Scientist: The starting design is a 64-residue minibinder against a bacterial antitoxin.

The target sequence is: MSDKLPMILSTLEDIIFSLELIAKRFESIHSSDDFLADENGLEKLDSISMRLVAVGEGFKNIDKLTDKKLLIQYPSIDWKGVKGIRDILSHHYFDLDAETIFSICDNYLNELLLVAKQINKNFAHEYEDNTQ

The starting binder is: SWSELIERLQDFIDFNQMLRAQGEDPDGSLSPGITAEERKAKLRSARKRFRPYRKRLLAARRRR

Here is the predicted structure of the unmutated complex.
């Protein structure tokens, strides 16, 4: 556990960066129709979807590094679904459902970002205590 | 839930694969010269067709 702490913290920071980037790209999207309205919307759909793959992969790596003992402590998040988005999107690049991507961003993204930040804060505090 | 939305994504993938098996090109990926406007029209059409398809799919799942 302690020899994996820097990697866990780095992975959490990368996840938070990706979630914040998704939120930034989503700021101008007010309905699923906006993703399909023009080329700029389609670029945001693709960009957000690729970042969601990275987020899902990041949380799968957190489970691997923590022997599945960290994420279970935050049961408000549907971790099976979060990790599963990596698997489904990485194998089917051209089959993006704008309505579903919109629903993820509109309904669940902010809570996941908040929880990711809480995990990072709590884990960083534990890391500092263990190195002192 | 995230898991419910993942199931919807899978259903959309399956729907598009069914259309491709019938000879359609629902996202324009098989048309290398497709314009952005033509691709946008295909994506909007597939989304409109998917909604009623999924309603029937979910109803069938509830009967089981």
């Amino acid at each position: 556990m302690s020899d994996k702490l820097p990697m866990i913290l780095s992975t959490l920071e990368d996840i938070i960066f990706s979630l914040e980037l998704i939120a930034k790209r989503f700021e101008s999207i007010h309905s699923s129709d906006d993703f399909l309205a023009d080329e700029n919307g389609l670029e945001k759909l693709d960009s957000i979807s690729m970042r969601l793959v990275a987020v899902g992969e990041g949380f799968k790596n957190i489970d691997k590094l923590t022997d599945k003992k960290l994420l279970i402590q935050y049961p408000s998040i549907d971790w099976k679904g979060v990790k599963g988005i990596r698997d489904i999107l990485s194998h089917h690049y051209f089959d993006l459902d704008a309505e579903t991507i919109f629903s993820i961003c509109d309904n669940y993204l902010n809570e996941l970002l908040l929880v990711a930040k809480q995990i990072n804060k709590n884990f960083a505090h534990e890391y500092e205590d263990n190195t002192q | 839930s995230w898991s419910e939305l993942i199931e919807r994504l899978q259903d959309f993938i399956d729907f598009n694969q069914m259309l491709r098996a019938q000879g359609e090109d629902p996202d324009g990926s098989l048309s290398p010269g497709i314009t952005a406007e033509e691709r946008k029209a295909k994506l909007r059409s597939a989304r409109k067709r998917f909604r009623p398809y999924r309603k029937r799919l979910l109803a069938a799942r509830r009967r089981r």

How does it sit on the target?

Colleague: Every structure and outcome here is computed by structure prediction, and none is measured. On the binder's first helix, Trp2 nestles among target Leu52, Val82, Ile104, Tyr108 and Leu112. Binder Leu5, Ile6 and Leu9 continue along a mostly nonpolar surface, while Arg8, Phe12 and Ile13 meet the target loop carrying Asp95 and Asp97. The second helix brings basic side chains to target Asp33, Leu36 and Glu99. This design is our baseline until a candidate scores above it and takes its place.

Scientist: What happens with Asp27→Thr, in the loop between the binder's helices?

Colleague: That candidate is predicted to bind far better. Binder Asp27 puts a negative charge close to target Asp95. Threonine is neutral and hydrogen-bonds to that aspartate and to the backbone of target Phe94, so the gain probably comes from turning repulsion into attraction. Elsewhere, binder Arg39 gains a salt bridge to target Asp46. Thr27 joins the baseline.

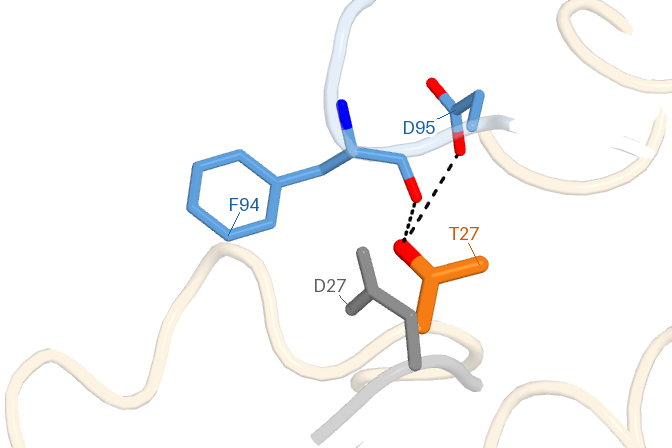
Asp27→Thr is shown with target Phe94 and Asp95, with the old side chain gray, the new one orange and target residues blue. These views use one predicted model apiece and draw its polar contacts as dashes; the discussion ignores those that don't recur across predictions.

Scientist: And Gln10→Arg, on the first helix?

Colleague: It scores about level with the baseline. Either side chain rests against target Ile88, and the new charge finds no partner, which may be why little changes. Gln10 stays.

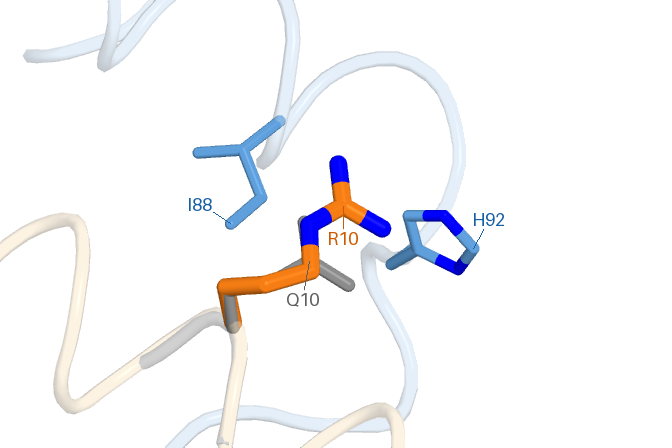
Gln10→Arg is shown with target Ile88 and His92.

Scientist: How about Arg51→Met, on the second helix?

Colleague: Predicted binding is essentially unchanged. Arginine forms a salt bridge with target Glu99, whereas methionine makes no lasting contact with the target. That bridge appears dispensable, but the edit brings no advantage and is not kept.

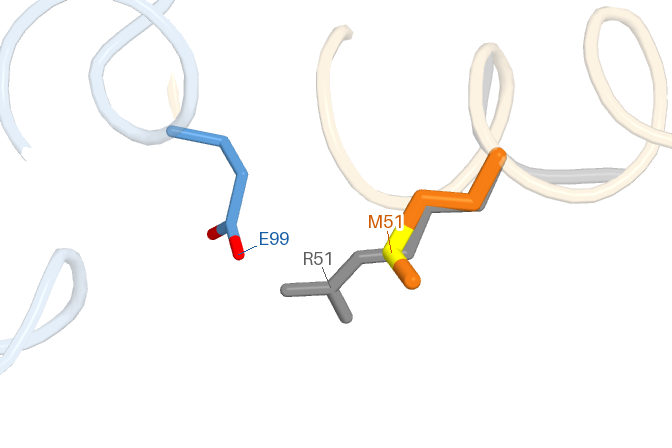
Arg51→Met is shown with target Glu99.

Scientist: What does Ile13→Pro do in the first helix?

Colleague: It underperforms badly in silico. In the baseline, isoleucine lies against target Ile88, His92 and Asp95; with proline, the binder cannot be placed reliably. Proline lacks the backbone hydrogen a helix needs, so it may distort the helix as well as remove packing. Ile13 stays.

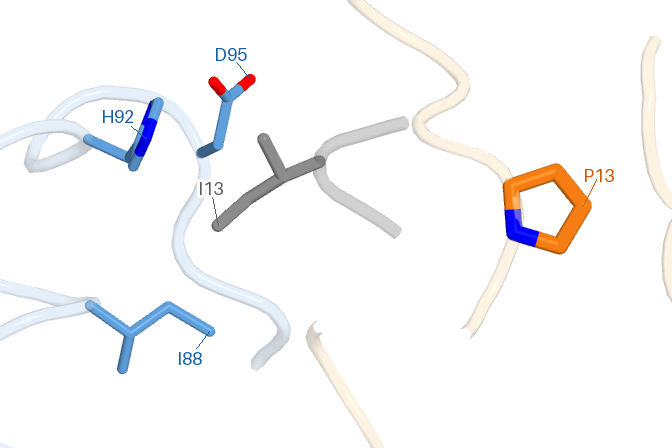
Ile13→Pro is laid onto the earlier design's pose, beside target Ile88, His92 and Asp95.

Scientist: Suppose Ser3→Tyr and Ile6→Tyr come together, early in that helix?

Colleague: The pair makes a poorer predicted binder and is dropped. Binder Tyr3 retains the backbone hydrogen bond to target Asp78 but loses serine's side-chain bonds to Asp78 and Gly81. Binder Tyr6 still touches target Ile85 and Ile88, trading Gly81 for Gly84, and binder Trp2 loses its backbone bond to Asp78. The rings may be too bulky here, though neither edit can be blamed alone.

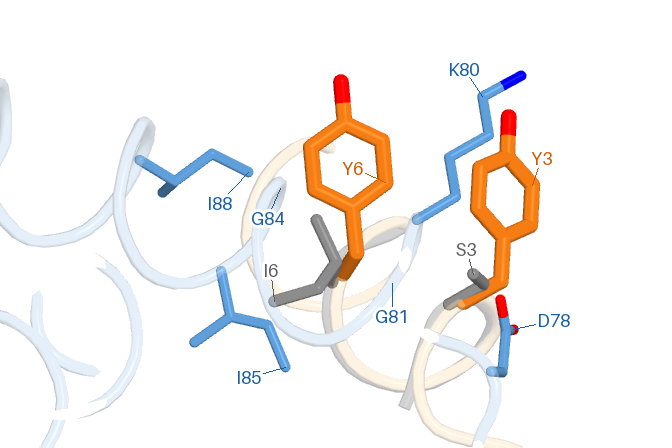
Ser3→Tyr and Ile6→Tyr are shown with target Asp78, Lys80, Gly81, Gly84, Ile85 and Ile88.

Scientist: What about Phe12→Tyr, midway along the helix?

Colleague: It performs much like the baseline in silico. Both rings lie across target Asp95, Leu96 and Asp97. Tyrosine adds a hydrogen bond to the Leu96 backbone, which may only repay the cost of taking its hydroxyl out of water. Phe12 remains.

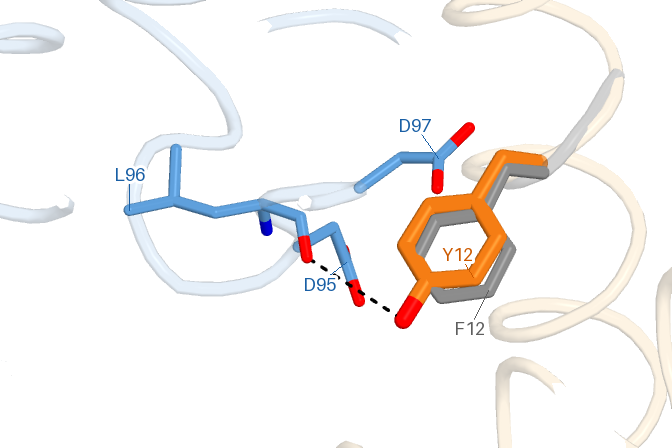
Phe12→Tyr is shown with target Asp95, Leu96 and Asp97.

Scientist: And Leu9→Arg, one turn earlier?

Colleague: This candidate is predicted to bind far worse and is set aside. Leucine meets target Ile88 and Leu89, while the arginine variant has no dependable placement. A likely reason is the cost of burying a charge against nonpolar side chains.

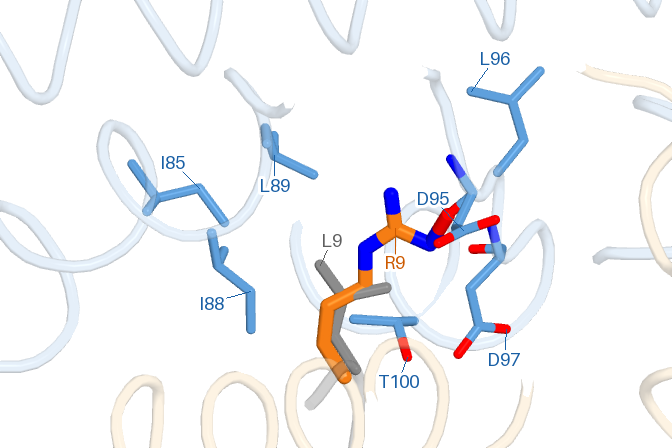
Leu9→Arg is shown with target residues including Ile85, Ile88, Leu89 and Thr100.

Scientist: How does Leu9→Ala fare?

Colleague: It scores below the baseline, so Leu9 stays. Alanine touches target Thr100 but gives up Ile88 and Leu89. Taken with the arginine result, this suggests the position needs both nonpolar character and reach, with a short side chain doing less harm than a long, charged one.

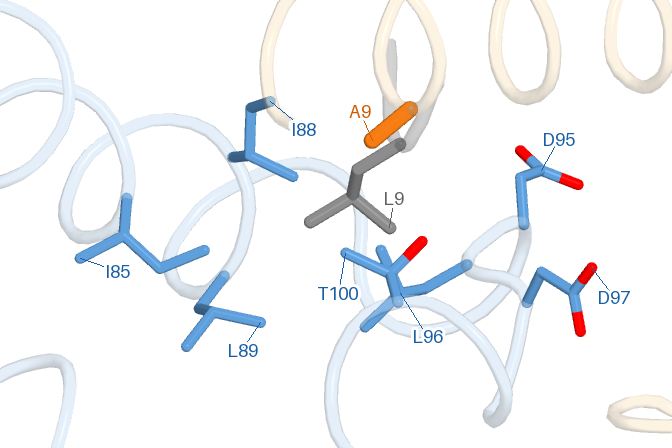
Leu9→Ala is shown with target residues including Ile85, Ile88, Leu89 and Thr100.

Scientist: What comes of Ile6→Ala, on the same helix face?

Colleague: It outperforms the baseline in silico. Isoleucine contacts target Gly81, Ile85 and Ile88, and alanine keeps only Ile85. Binder Gln10 and Ile13 also leave target Ile88, while binder Leu5 gains target Thr100. These contacts do not readily explain the gain; perhaps a small side chain lets the helix settle more comfortably against the target's. Ala6 is carried forward with Thr27.

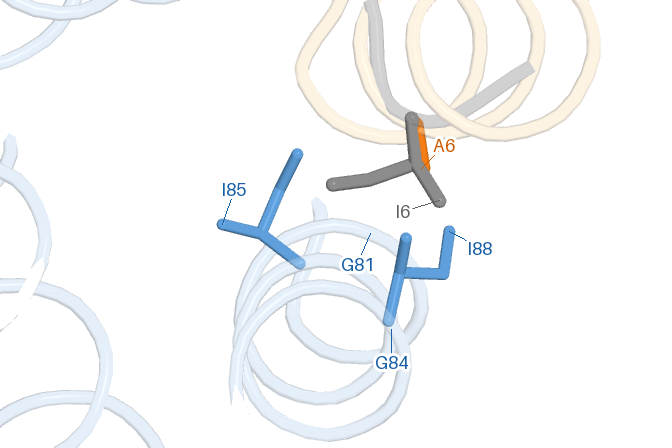
Ile6→Ala is shown with target Gly81, Gly84, Ile85 and Ile88.

Scientist: What does Phe12→Tyr do on this baseline?

Colleague: Again, predicted binding hardly moves. The ring keeps its place on target Asp95, Leu96 and Asp97 and adds the same bond to the Leu96 backbone. The hydroxyl seems tolerated but unnecessary, and Phe12 stays.

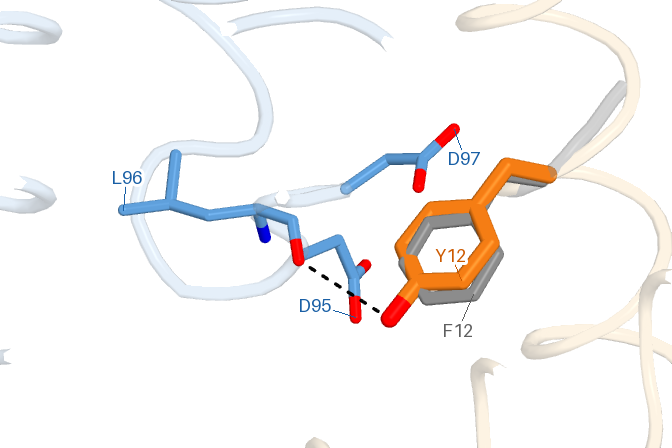
Phe12→Tyr is shown beside target Asp95, Leu96 and Asp97.

Scientist: And Arg39→Met, on the second helix?

Colleague: That is a far poorer predicted binder. The salt bridge to target Asp46 disappears, and methionine finds no stable contact in its place. Binder Thr27 also loses its bond to target Asp95, and binder Ala36 leaves target Glu39. Unlike the bridge from binder Arg51, this one seems to help hold the surrounding interface in position. Arg39 is retained.

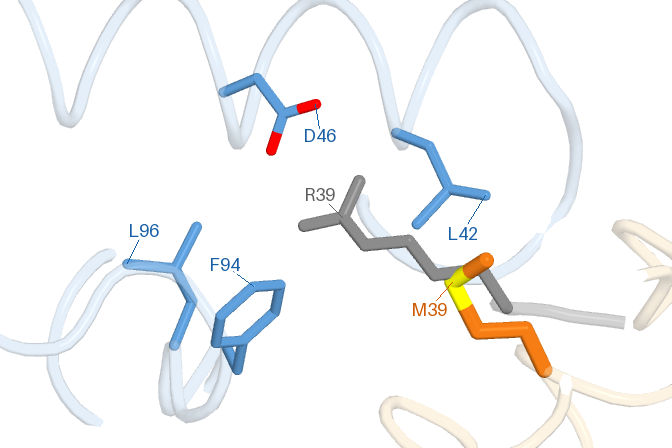
Arg39→Met is shown with target Leu42, Asp46, Phe94 and Leu96.

Scientist: How do Trp2→Glu and Ala6→Arg do together in the first helix?

Colleague: They score far below the baseline, and neither is kept. Binder Trp2 normally fills the nonpolar pocket around target Val82, Ile104 and Tyr108, and binder Ala6 touches target Ile85. The variant's placement is too uncertain to read new contacts from. Charged side chains plausibly suit neither site, but their effects cannot be separated.

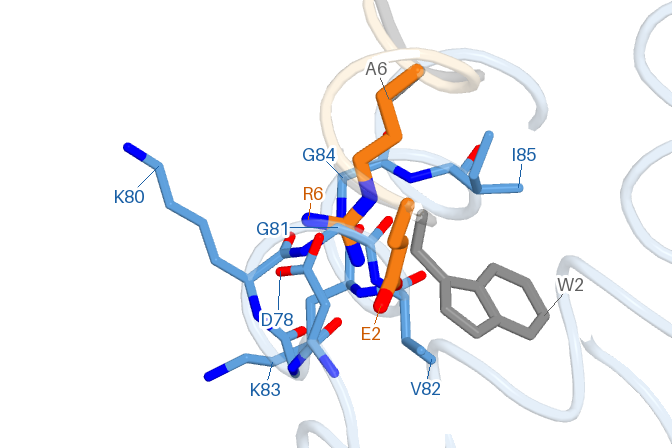
Trp2→Glu and Ala6→Arg are laid onto the earlier design's pose, beside target Asp78 through Ile85.

Scientist: What about Arg8→Tyr with Phe12→Lys, further along?

Colleague: The candidate is predicted to bind much worse. Binder Arg8 forms salt bridges with target Asp97 and Glu99 and a hydrogen bond with Thr100; tyrosine offers only a hydrogen bond to Glu99. Binder Lys12 takes over those bridges but loses the ring's packing against target Asp95 and Leu96. Relocating the positive charge apparently cannot make up for the combined losses, and both edits are dropped.

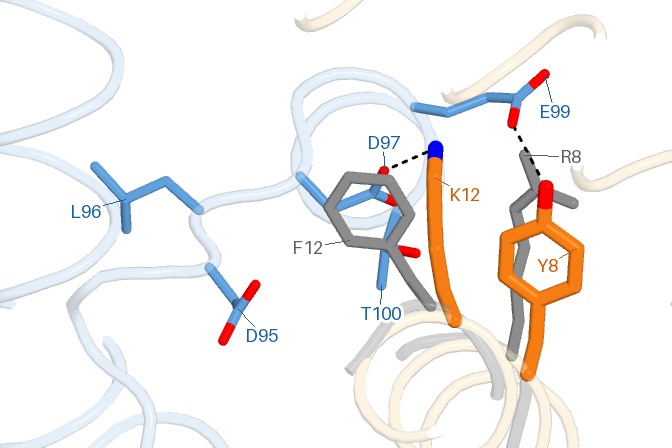
Arg8→Tyr and Phe12→Lys are shown with target Asp95, Leu96, Asp97, Glu99 and Thr100.

Scientist: And Arg51→Pro, in the second helix?

Colleague: In silico, it underperforms by a wide margin. The bridge to target Glu99 goes with nothing replacing it, but methionine loses that too without penalty. More likely, proline disturbs the helix and shifts the binder. Consistent with that, distant binder Trp2 loses its backbone bond to target Asp78, and binder Ala6 leaves target Ile85. Arg51 stays.

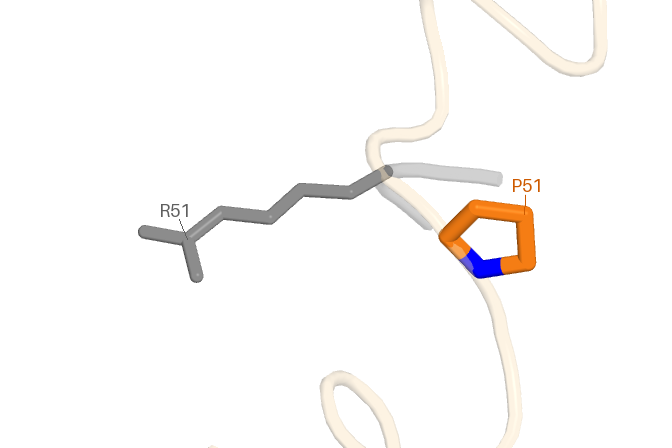
Arg51→Pro is shown with the old binder laid onto the new pose and no target residue near enough to draw.

Scientist: What happens with Phe12→Met, in the first helix?

Colleague: It is a poorer predicted binder and is not kept. Methionine holds on to target Asp97 but not Asp95 or Leu96, and binder Thr27 loses its bond to Asp95. Since tyrosine is tolerated, a flat aromatic ring seems to cover this loop better than a flexible chain.

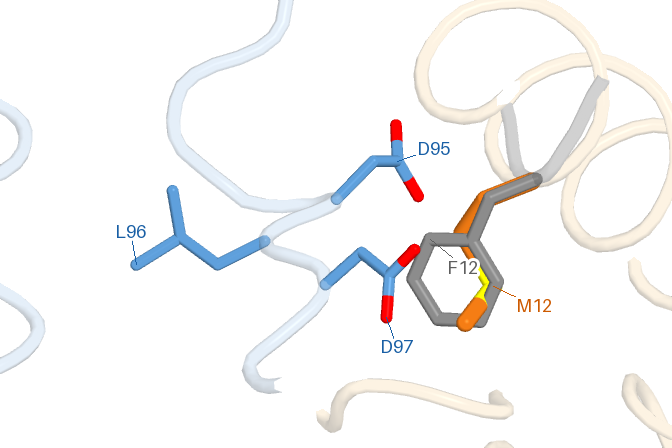
Phe12→Met is shown with target Asp95, Leu96 and Asp97.

Scientist: How about Ser1→Val, at the binder's amino terminus?

Colleague: It scores far below the baseline. Serine's backbone hydrogen-bonds to target Tyr108; valine leans on that ring and directs its backbone bond to target Asp78 instead. Binder Ala6 loses target Ile85, and binder Arg8 loses its bridge to target Asp97. The helix may be seated differently, though the contacts only partly explain so large a drop. Ser1 remains.

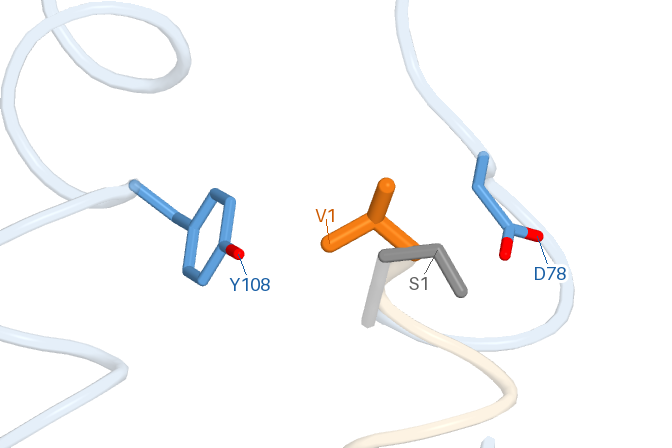
Ser1→Val is shown with target Asp78 and Tyr108.

Scientist: And Lys40→Ile with Arg47→Gln, both on the second helix?

Colleague: Together they are predicted to bind better. Binder Ile40 gives up lysine's hydrogen bond to the target Ala37 backbone, keeps target Leu36 and Asp38, and adds Leu42. Binder Gln47 exchanges arginine's links to target Ser32 and Asp33 for a hydrogen bond to target Asp97. A nonpolar side chain plausibly suits those leucines, but either edit could supply the gain. Both enter the baseline.

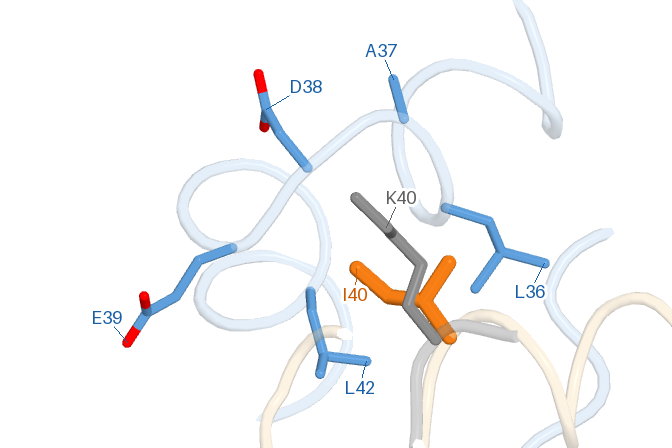
Lys40→Ile is shown with target Leu36, Ala37, Asp38, Glu39 and Leu42.

Scientist: What do Thr27→His and Gly28→Ile do in the connecting loop?

Colleague: That candidate underperforms in silico. Binder His27 loses threonine's bonds to target Phe94 and Asp95 and finds no regular partner. Binder Gly28 only grazes Phe94, and Ile28 only grazes Asp95. Binder Asn16 also loses its bond to target Asp95. Lost hydrogen bonds or the loss of glycine's flexibility could be responsible, and neither edit is kept.

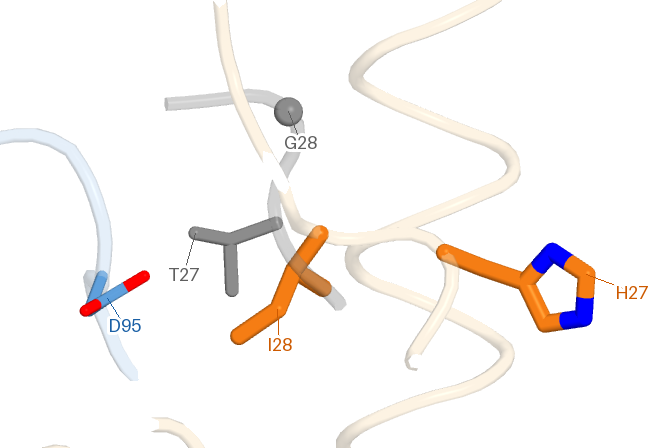
Thr27→His and Gly28→Ile are shown near target Asp95, with the old binder laid onto the new pose.

Scientist: What about Ser1→Thr at the terminus, with Arg8→Ser in the first helix?

Colleague: The pair scores below the baseline and is dropped. Binder Thr1 keeps the backbone bond to target Tyr108 and adds contact with Asp78. Binder Ser8 still bonds to target Thr100, but lacks arginine's bridge to Asp97 and its bonds to Glu99 and Ser103. Losing that network is a plausible cause, though a contribution from Thr1 cannot be excluded.

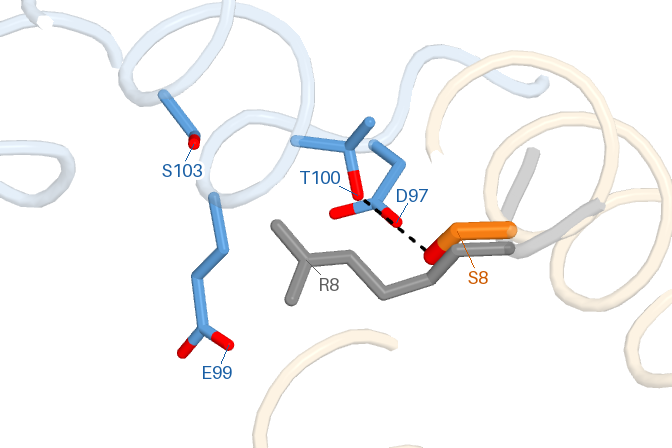
Arg8→Ser is shown with target Asp97, Glu99, Thr100 and Ser103.

Scientist: Which design comes out best overall?

Colleague: The one carrying Asp27→Thr, Ile6→Ala, Lys40→Ile and Arg47→Gln. It is predicted to bind far better than the start, with a confidently modelled interface.

Its sequence is: SWSELAERLQDFIDFNQMLRAQGEDPTGSLSPGITAEERIAKLRSAQKRFRPYRKRLLAARRRR

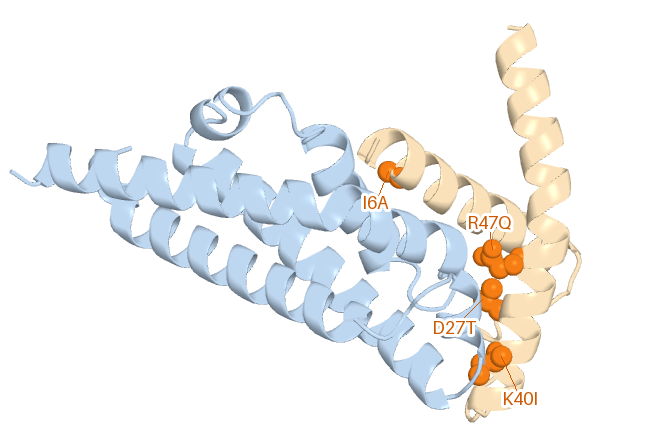
The whole final complex is shown with the target pale blue, the binder pale orange and side chains that differ from the start as orange spheres.

Scientist: So what does this target want from a binder?

Colleague: The predictions favor a first helix with a well-fitted nonpolar face: Trp2 in the target's pocket, a small residue at position 6, leucine at 9, an aromatic ring at 12 and isoleucine at 13. Serines at 1 and 3 and arginine at 8 supply polar contacts alongside, though the evidence for positions 2, 3 and 8 comes from paired edits.

Beyond that helix, they favor a small, neutral hydrogen-bonding residue at binder position 27, facing target Asp95, and arginine at 39, facing target Asp46. Binder Ile40 and Gln47 are favored as a pair, while positions 10 and 51 show some latitude. They argue against negative charge beside target Asp95, charges on the nonpolar face, bulky rings at binder positions 3 and 6 together, valine at the amino terminus, and proline within either helix.